A methionine stood out from one helix of the target, a Crp/Fnr family transcriptional regulator from Alphaproteobacteria, offering a flexible nonpolar surface to a 76-residue minibinder. Nothing here was measured; all structures and binding effects were predicted by computation.

Target sequence: MIPGSLDRMVIQKQDELQKIWKKLGGNNRDTLLKFAQFLLEREEADHPPIPVEPLGIPAPPGENVVQALKRLKKNYPMIETDIQLLDDASQFIMQKVLGAPDTLLIEKMEKLFLDNYQRWRERDRSDVVV

Starting binder sequence: NEEGERLISRMLRLFVIGVFIFDPDDPEEEEKKLEKAFRSAEKELREMVKKGKLSPEIFERVIEVMREMIRARLSQ

Predicted starting complex, target first:
């Protein structure tokens, strides 16, 4: 499958869906939304949800700070794409280049991920829609 | 020196974000993309060493760290 070709077809279908939505009356919009929610629930049942708790993958012996970064991303899938988190983690990689020992940097990186996880957990309380 | 360290800090930030954020559709294309980015960064860093703005020792450490990040990404 050619990725650029797929992206163009997806955008075309999204535009078509939006045109249909604009022409529907309120009752039929509600019905469409309910069906979309049903399909979304089917899709999520086919894929495991992102866990609420860290996975708890243990540190291997002789781990360096780069390996720790990979492990910690894997341990915290709920925050793994946070650009600010990865930017902060890159500062520890810079410290390694400047001569800081891996064991110190790994400790700091573990705290960084834990702190970000705790903020993520607390944010969900305020954004819950009932 | 300070100019070389600023360049390395910027390169490492972009490399970490690029290597660890994006999920590629094609592992072979990802490997080629990472190798191209590595070679481009290496070339720029060698110019800084040549100009006396970056020590060869720091250069070698950066290269090793970048290679290790590529290995870590491609092993998963």
């Amino acid at each position: 499958m050619i990725p650029g070709s797929l992206d163009r077809m997806v955008i075309q279908k999204q535009d078509e869906l939006q045109k249909i939505w604009k022409k529907l009356g309120g009752n039929n919009r509600d019905t469409l939304l309910k069906f979309a929610q049903f399909l979304l629930e089917r899709e999520e049942a086919d894929h495991p949800p992102i866990p609420v708790e860290p996975l708890g993958i243990p540190a291997p012996p002789g781990e360096n700070v780069v390996q720790a970064l990979k492990r910690l991303k894997k341990n915290y899938p709920m925050i793994e794409t946070d650009i600010q988190l990865l930017d902060d983690a890159s500062q520890f990689i810079m410290q390694k280049v400047l001569g800081a020992p891996d064991t110190l940097l790994i400790e700091k990186m573990e705290k960084l991920f834990l702190d970000n996880y705790q903020r993520w957990r607390e944010r969900d309380r305020s954004d819950v829609v009932v | 020196n300070e100019e070389g360290e600023r360049l390395i800090s910027r390169m490492l930030r972009l490399f970490v974000i690029g290597v660890f954020i994006f999920d590629p559709d094609d592992p072979e294309e990802e490997e080629k993309k990472l190798e191209k980015a590595f070679r481009s960064a290496e070339k720029e860093l060698r110019e800084m060493v040549k100009k006396g703005k970056l020590s060869p020792e720091i250069f070698e450490r950066v290269i090793e760290v970048m290679r290790e990040m590529i290995r870590a990404r491609l092993s998963q």

The binder's first helix laid Glu5, Ile8 and Leu12 against that methionine, Met94, while its Arg13 formed a salt bridge with target Asp87 and its Phe20 rested on target Leu69, Lys70 and Lys73. The binder's third helix ran past target Val97 and Val66.

The first round put methionine in place of Glu5 and leucine in place of Val62, and predicted binding was essentially unchanged. Binder position 5 moved from target Met94 to Leu98, while Leu62 met target Val97 as valine had. The exchange appeared even, and the starting sequence remained the working design.

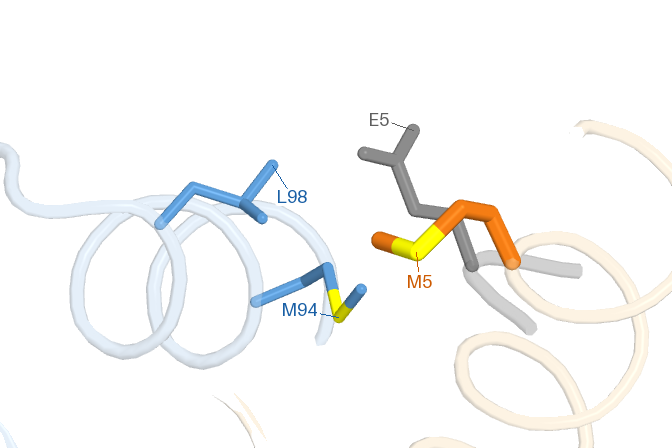
Methionine in place of Glu5 is overlaid near target Met94 and Leu98, with the old side chain gray, the new one orange and target residues blue. Dashes in these pictures mark polar contacts in a single prediction; some don't hold up in repeat predictions, and the text doesn't count them.

Round two combined aspartate in place of Glu5, tryptophan in place of Leu12, valine in place of Ile58 and serine in place of Gln76. The set was computed to be strongly unfavorable and was dropped. No reliable binding arrangement emerged. Tryptophan may have been too bulky where leucine had fitted against target Ile93 and Met94, but its effect was not isolated.

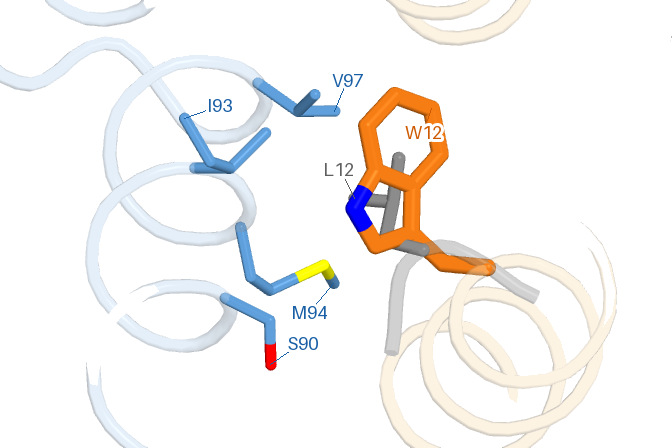
Tryptophan in place of Leu12 is laid onto the earlier pose beside target Ser90, Ile93, Met94 and Val97.

Lysine in place of Glu68, tried alone, was predicted to weaken binding. Both side chains touched target Val66, but lysine lost the hydrogen bond to target Asn64 and brought a positive charge near target Lys96. The missing bond and the repulsion probably both contributed, and glutamate stayed.

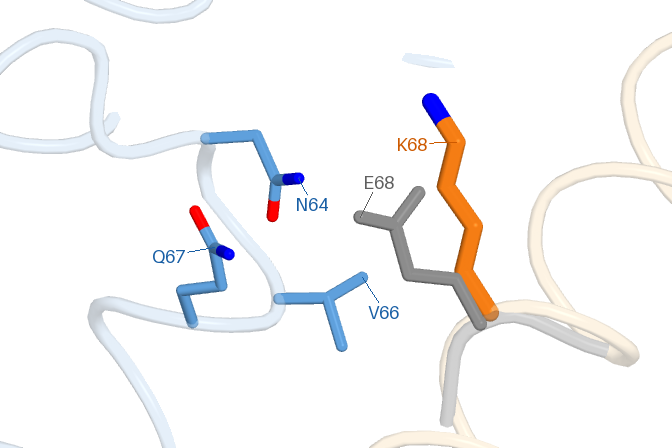
Lysine in place of Glu68 is shown with target Asn64, Val66 and Gln67.

With valine in place of Ile17 and isoleucine in place of Val62, the binder was predicted to bind more weakly. Ile62 still met target Val97, but the binder shifted, separating its Glu5, Leu12 and Val16 from target Met94, Ile93 and Leu86, respectively. These conservative replacements seemed together to loosen the first helix, and neither was kept.

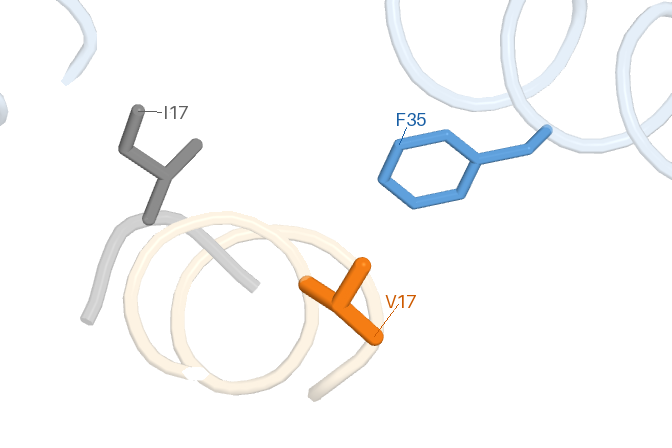
Valine in place of Ile17 appears in an overlay near target Phe35.

Round five placed phenylalanine in place of both Glu5 and Glu68; the result was far inferior by the score and was discarded. Phe5 reached target Met94 and Leu98, and Phe68 lay on target Val66, but the hydrogen bond to target Asn64 disappeared. That loss echoed the lysine round, although either ring could have carried the penalty.

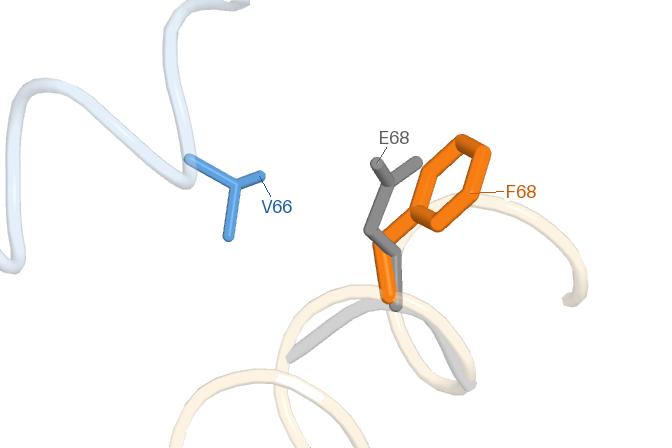
Phenylalanine in place of Glu68 appears in an overlay beside target Val66.

Next came phenylalanine in place of Glu5, leucine in place of Val16, and tyrosine in place of both Phe20 and Glu68. Together they were predicted to weaken binding greatly, and none was retained. The complex could not be modelled with confidence, leaving no new contacts to interpret. Every side chain had grown, so crowding was one possible cause.

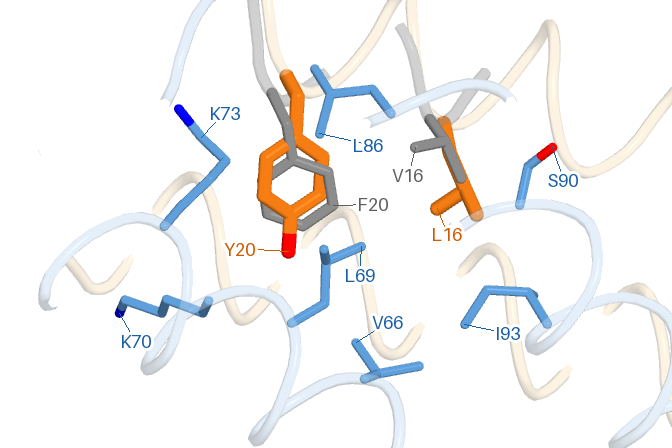
Tyrosine in place of Phe20 and leucine in place of Val16 are laid onto the earlier pose near target Leu69, Lys73, Leu86 and Ser90.

Leucine in place of Ser75 made little difference to predicted binding and was not adopted. Serine had hydrogen-bonded to target Lys70, which leucine only grazed. A bond so near the binder's end may have been worth little, since water competes well for exposed polar groups.

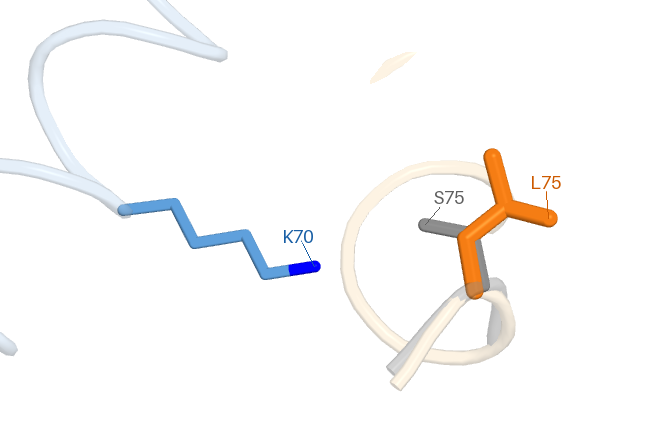
Leucine in place of Ser75 appears in an overlay with target Lys70.

Threonine in place of Ala72 was predicted to strengthen binding. Alanine had offered a backbone hydrogen bond to target Lys70; threonine preserved it and also nestled against target Val66, Gln67 and Lys70. Binder Glu68 gained packing against target Asn64, although binder Val16 lost target Leu86. The small branched side chain apparently filled unused space, and it entered the working design.

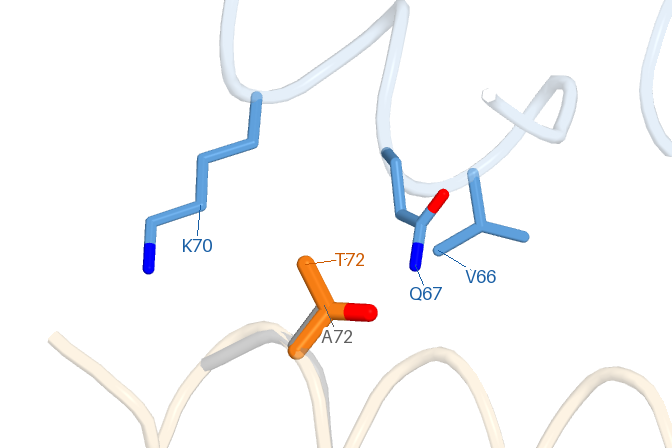
Threonine in place of Ala72 appears in an overlay with target Val66, Gln67 and Lys70.

Round nine, with aspartate in place of Glu5 and valine in place of Ile8, was computed to be about neutral. Asp5 scarcely reached target Met94, but Val8 still leaned on it, suggesting that this end of the helix tolerated shorter side chains. The working design was left as it was.

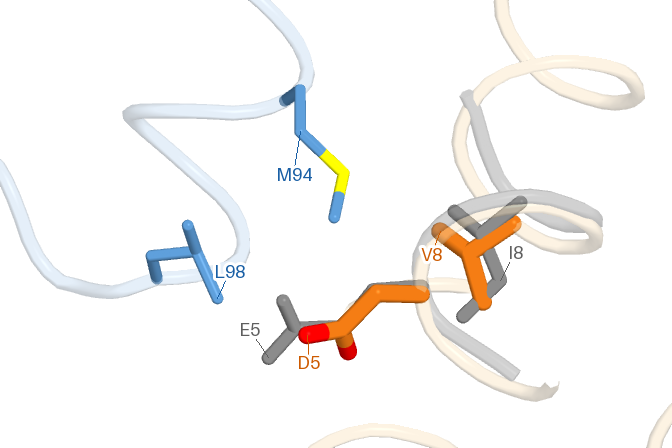
Aspartate in place of Glu5 and valine in place of Ile8 are shown near target Met94 and Leu98.

A binder with threonine in place of both Val16 and Val62 was predicted to bind more tightly and became the working design. Threonine resembles valine in shape but carries a hydroxyl. Thr16 stayed against target Ser90, a plausible neighbor for that polar group, while Thr62 only brushed target Val97. Binder Ser9 took over from Glu5 on target Met94, and binder Ile17 settled against target Leu86 and Asp87. The gain may have come from this reseating, but neither threonine could be credited alone.

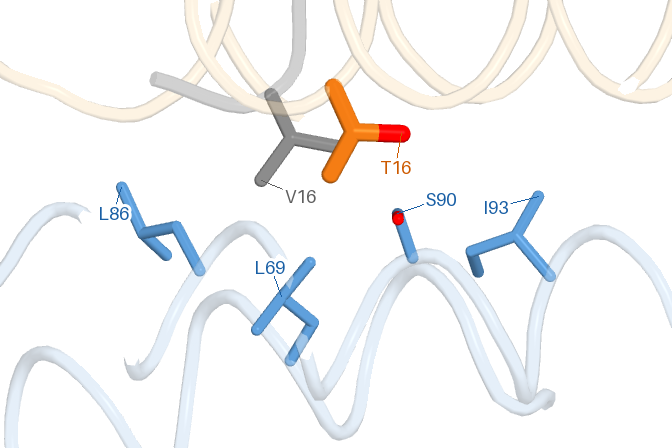
Threonine in place of Val16 is shown among target Leu69, Leu86, Ser90 and Ile93.

Tryptophan in place of Arg61 was computed to be highly unfavorable, so arginine remained. The ring lay against target Val97 and Gly99 but did not reproduce arginine's hydrogen bond to the Val97 backbone. Farther away, binder Ile17 lost target Leu86, and binder Ile21 and Phe22 lost target Phe35. The bond probably helped position the whole binder.

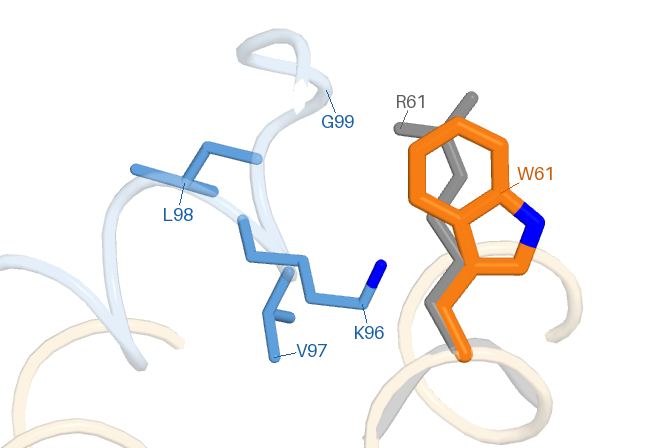
Tryptophan in place of Arg61 is shown beside target Lys96, Val97, Leu98 and Gly99.

Round twelve brought glutamine in place of Ser9, glycine in place of Ile21, aspartate in place of Glu68 and asparagine in place of Gln76. This variant was superior by the score, and all four were carried forward. The longer Gln9 hydrogen-bonded to target Gln91 while staying on Met94, and Asp68 preserved the negative charge and the bond to target Asn64. Gly21 surrendered isoleucine's packing on target Phe35, Thr81, Ile83 and Leu86, while Asn76 remained peripheral. The new hydrogen bond was a plausible source of the gain, though the contributions could not be separated.

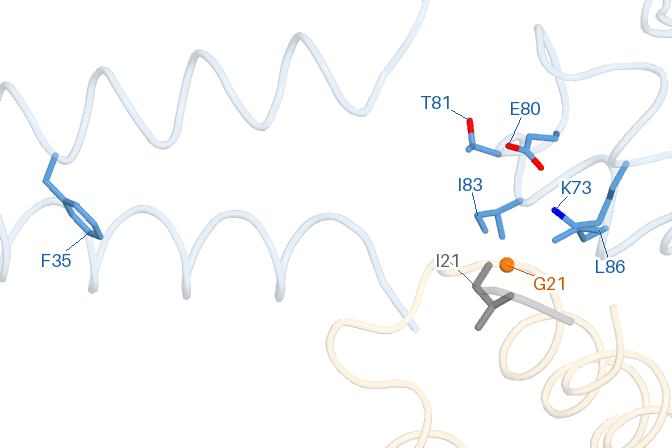
Glycine in place of Ile21 is shown near target Phe35, Thr81, Ile83 and Leu86.

Predicted binding held steady with leucine in place of Ile63 and glutamate in place of Arg71. Neither third-helix position had a lasting contact with the target before or after, which probably explained why even a charge reversal mattered so little. Both were set aside.

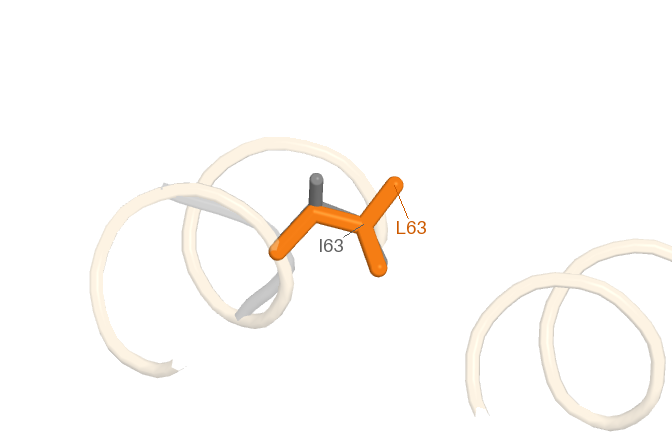
Leucine in place of Ile63 appears in an overlay, with no target residue near enough to draw.

Leucine in place of Ile8, paired with methionine in place of Ile17, was about equal by the score and was not kept. Leu8 still covered target Met94, while Met17 retained target Leu86 but gave up Ile83 and Asp87. Both positions seemed to accept more than one nonpolar shape.

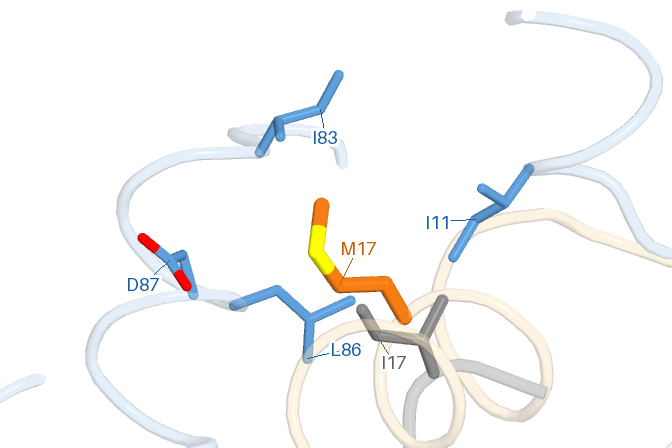
Methionine in place of Ile17 is shown with target Ile11, Ile83, Leu86 and Asp87.

Round fifteen tried leucine in place of Glu5 and tyrosine in place of Phe22, with no clear effect on predicted binding. Leu5 turned a glancing contact with target Met94 into packing, while binder loop position 22 went from skimming target Ile83 to skimming Asp7. Extra contact at the edge apparently added little, and the working design stood.

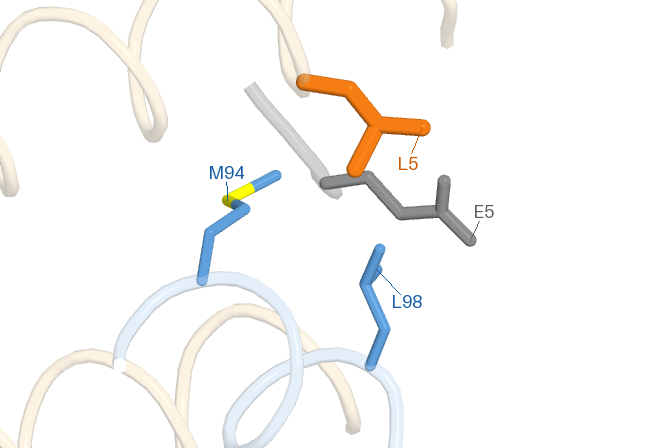
Leucine in place of Glu5 is shown beside target Met94 and Leu98.

Leucine in place of Phe20, together with threonine in place of Asn76, was predicted to weaken binding and was rejected. Leu20 kept target Leu69 and the backbone hydrogen bond to target Lys73, but lost the ring's packing against Lys73 and Leu86. New contacts from binder Ile58 to target Leu98 and binder Met69 to target Ile93 did not compensate. Since position 76 hardly met the target in either form, the missing ring was the likelier cause.

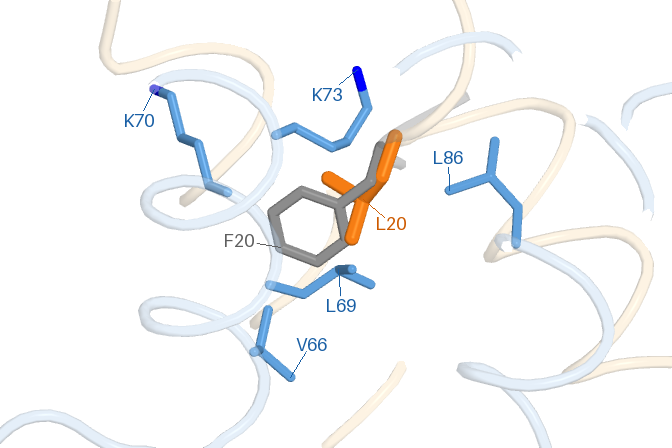
Leucine in place of Phe20 is shown among target Val66, Leu69, Lys70, Lys73 and Leu86.

The best design overall was therefore that of round twelve, which was predicted to bind far more tightly than the start. It carried Gln9, Thr16, Gly21, Thr62, Asp68, Thr72 and Asn76.

Final binder sequence: NEEGERLIQRMLRLFTIGVFGFDPDDPEEEEKKLEKAFRSAEKELREMVKKGKLSPEIFERTIEVMRDMIRTRLSN

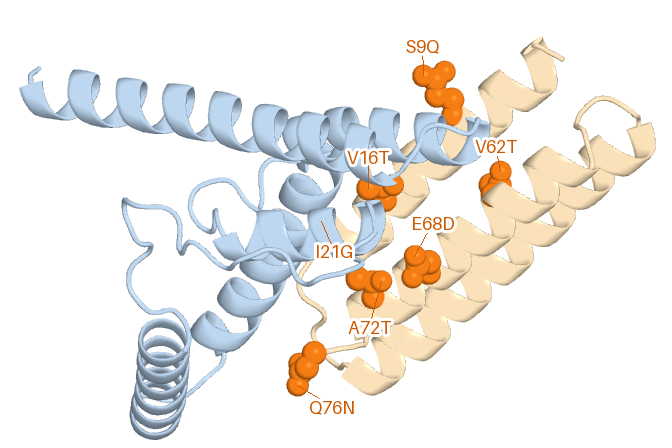
The whole final complex is shown with the target pale blue, the binder pale orange and side chains that differ from the start as orange spheres.

The predictions favored a binder whose first and third helices joined nonpolar packing to well-placed polar groups. On the first, aliphatic residues at 8 and 12 covered target Met94, another at 17 met target Leu86, and phenylalanine at 20 spanned target Leu69, Lys73 and Leu86. Glutamine at 9 and threonine at 16, each favored only in combination, faced target Gln91 and Ser90, while the unvaried Arg13 paired with target Asp87. On the third helix, single replacements gave the clearest preferences: arginine at 61 for the target's Val97 backbone, an acidic hydrogen-bond acceptor at 68 for target Asn64, and threonine at 72 against target Val66, Gln67 and Lys70. The predictions disfavored lysine at 68 and tryptophan at 61 and, less certainly because other replacements came with them, aromatic rings at 5, 12 or 68 and any of the tested substitutes for Phe20.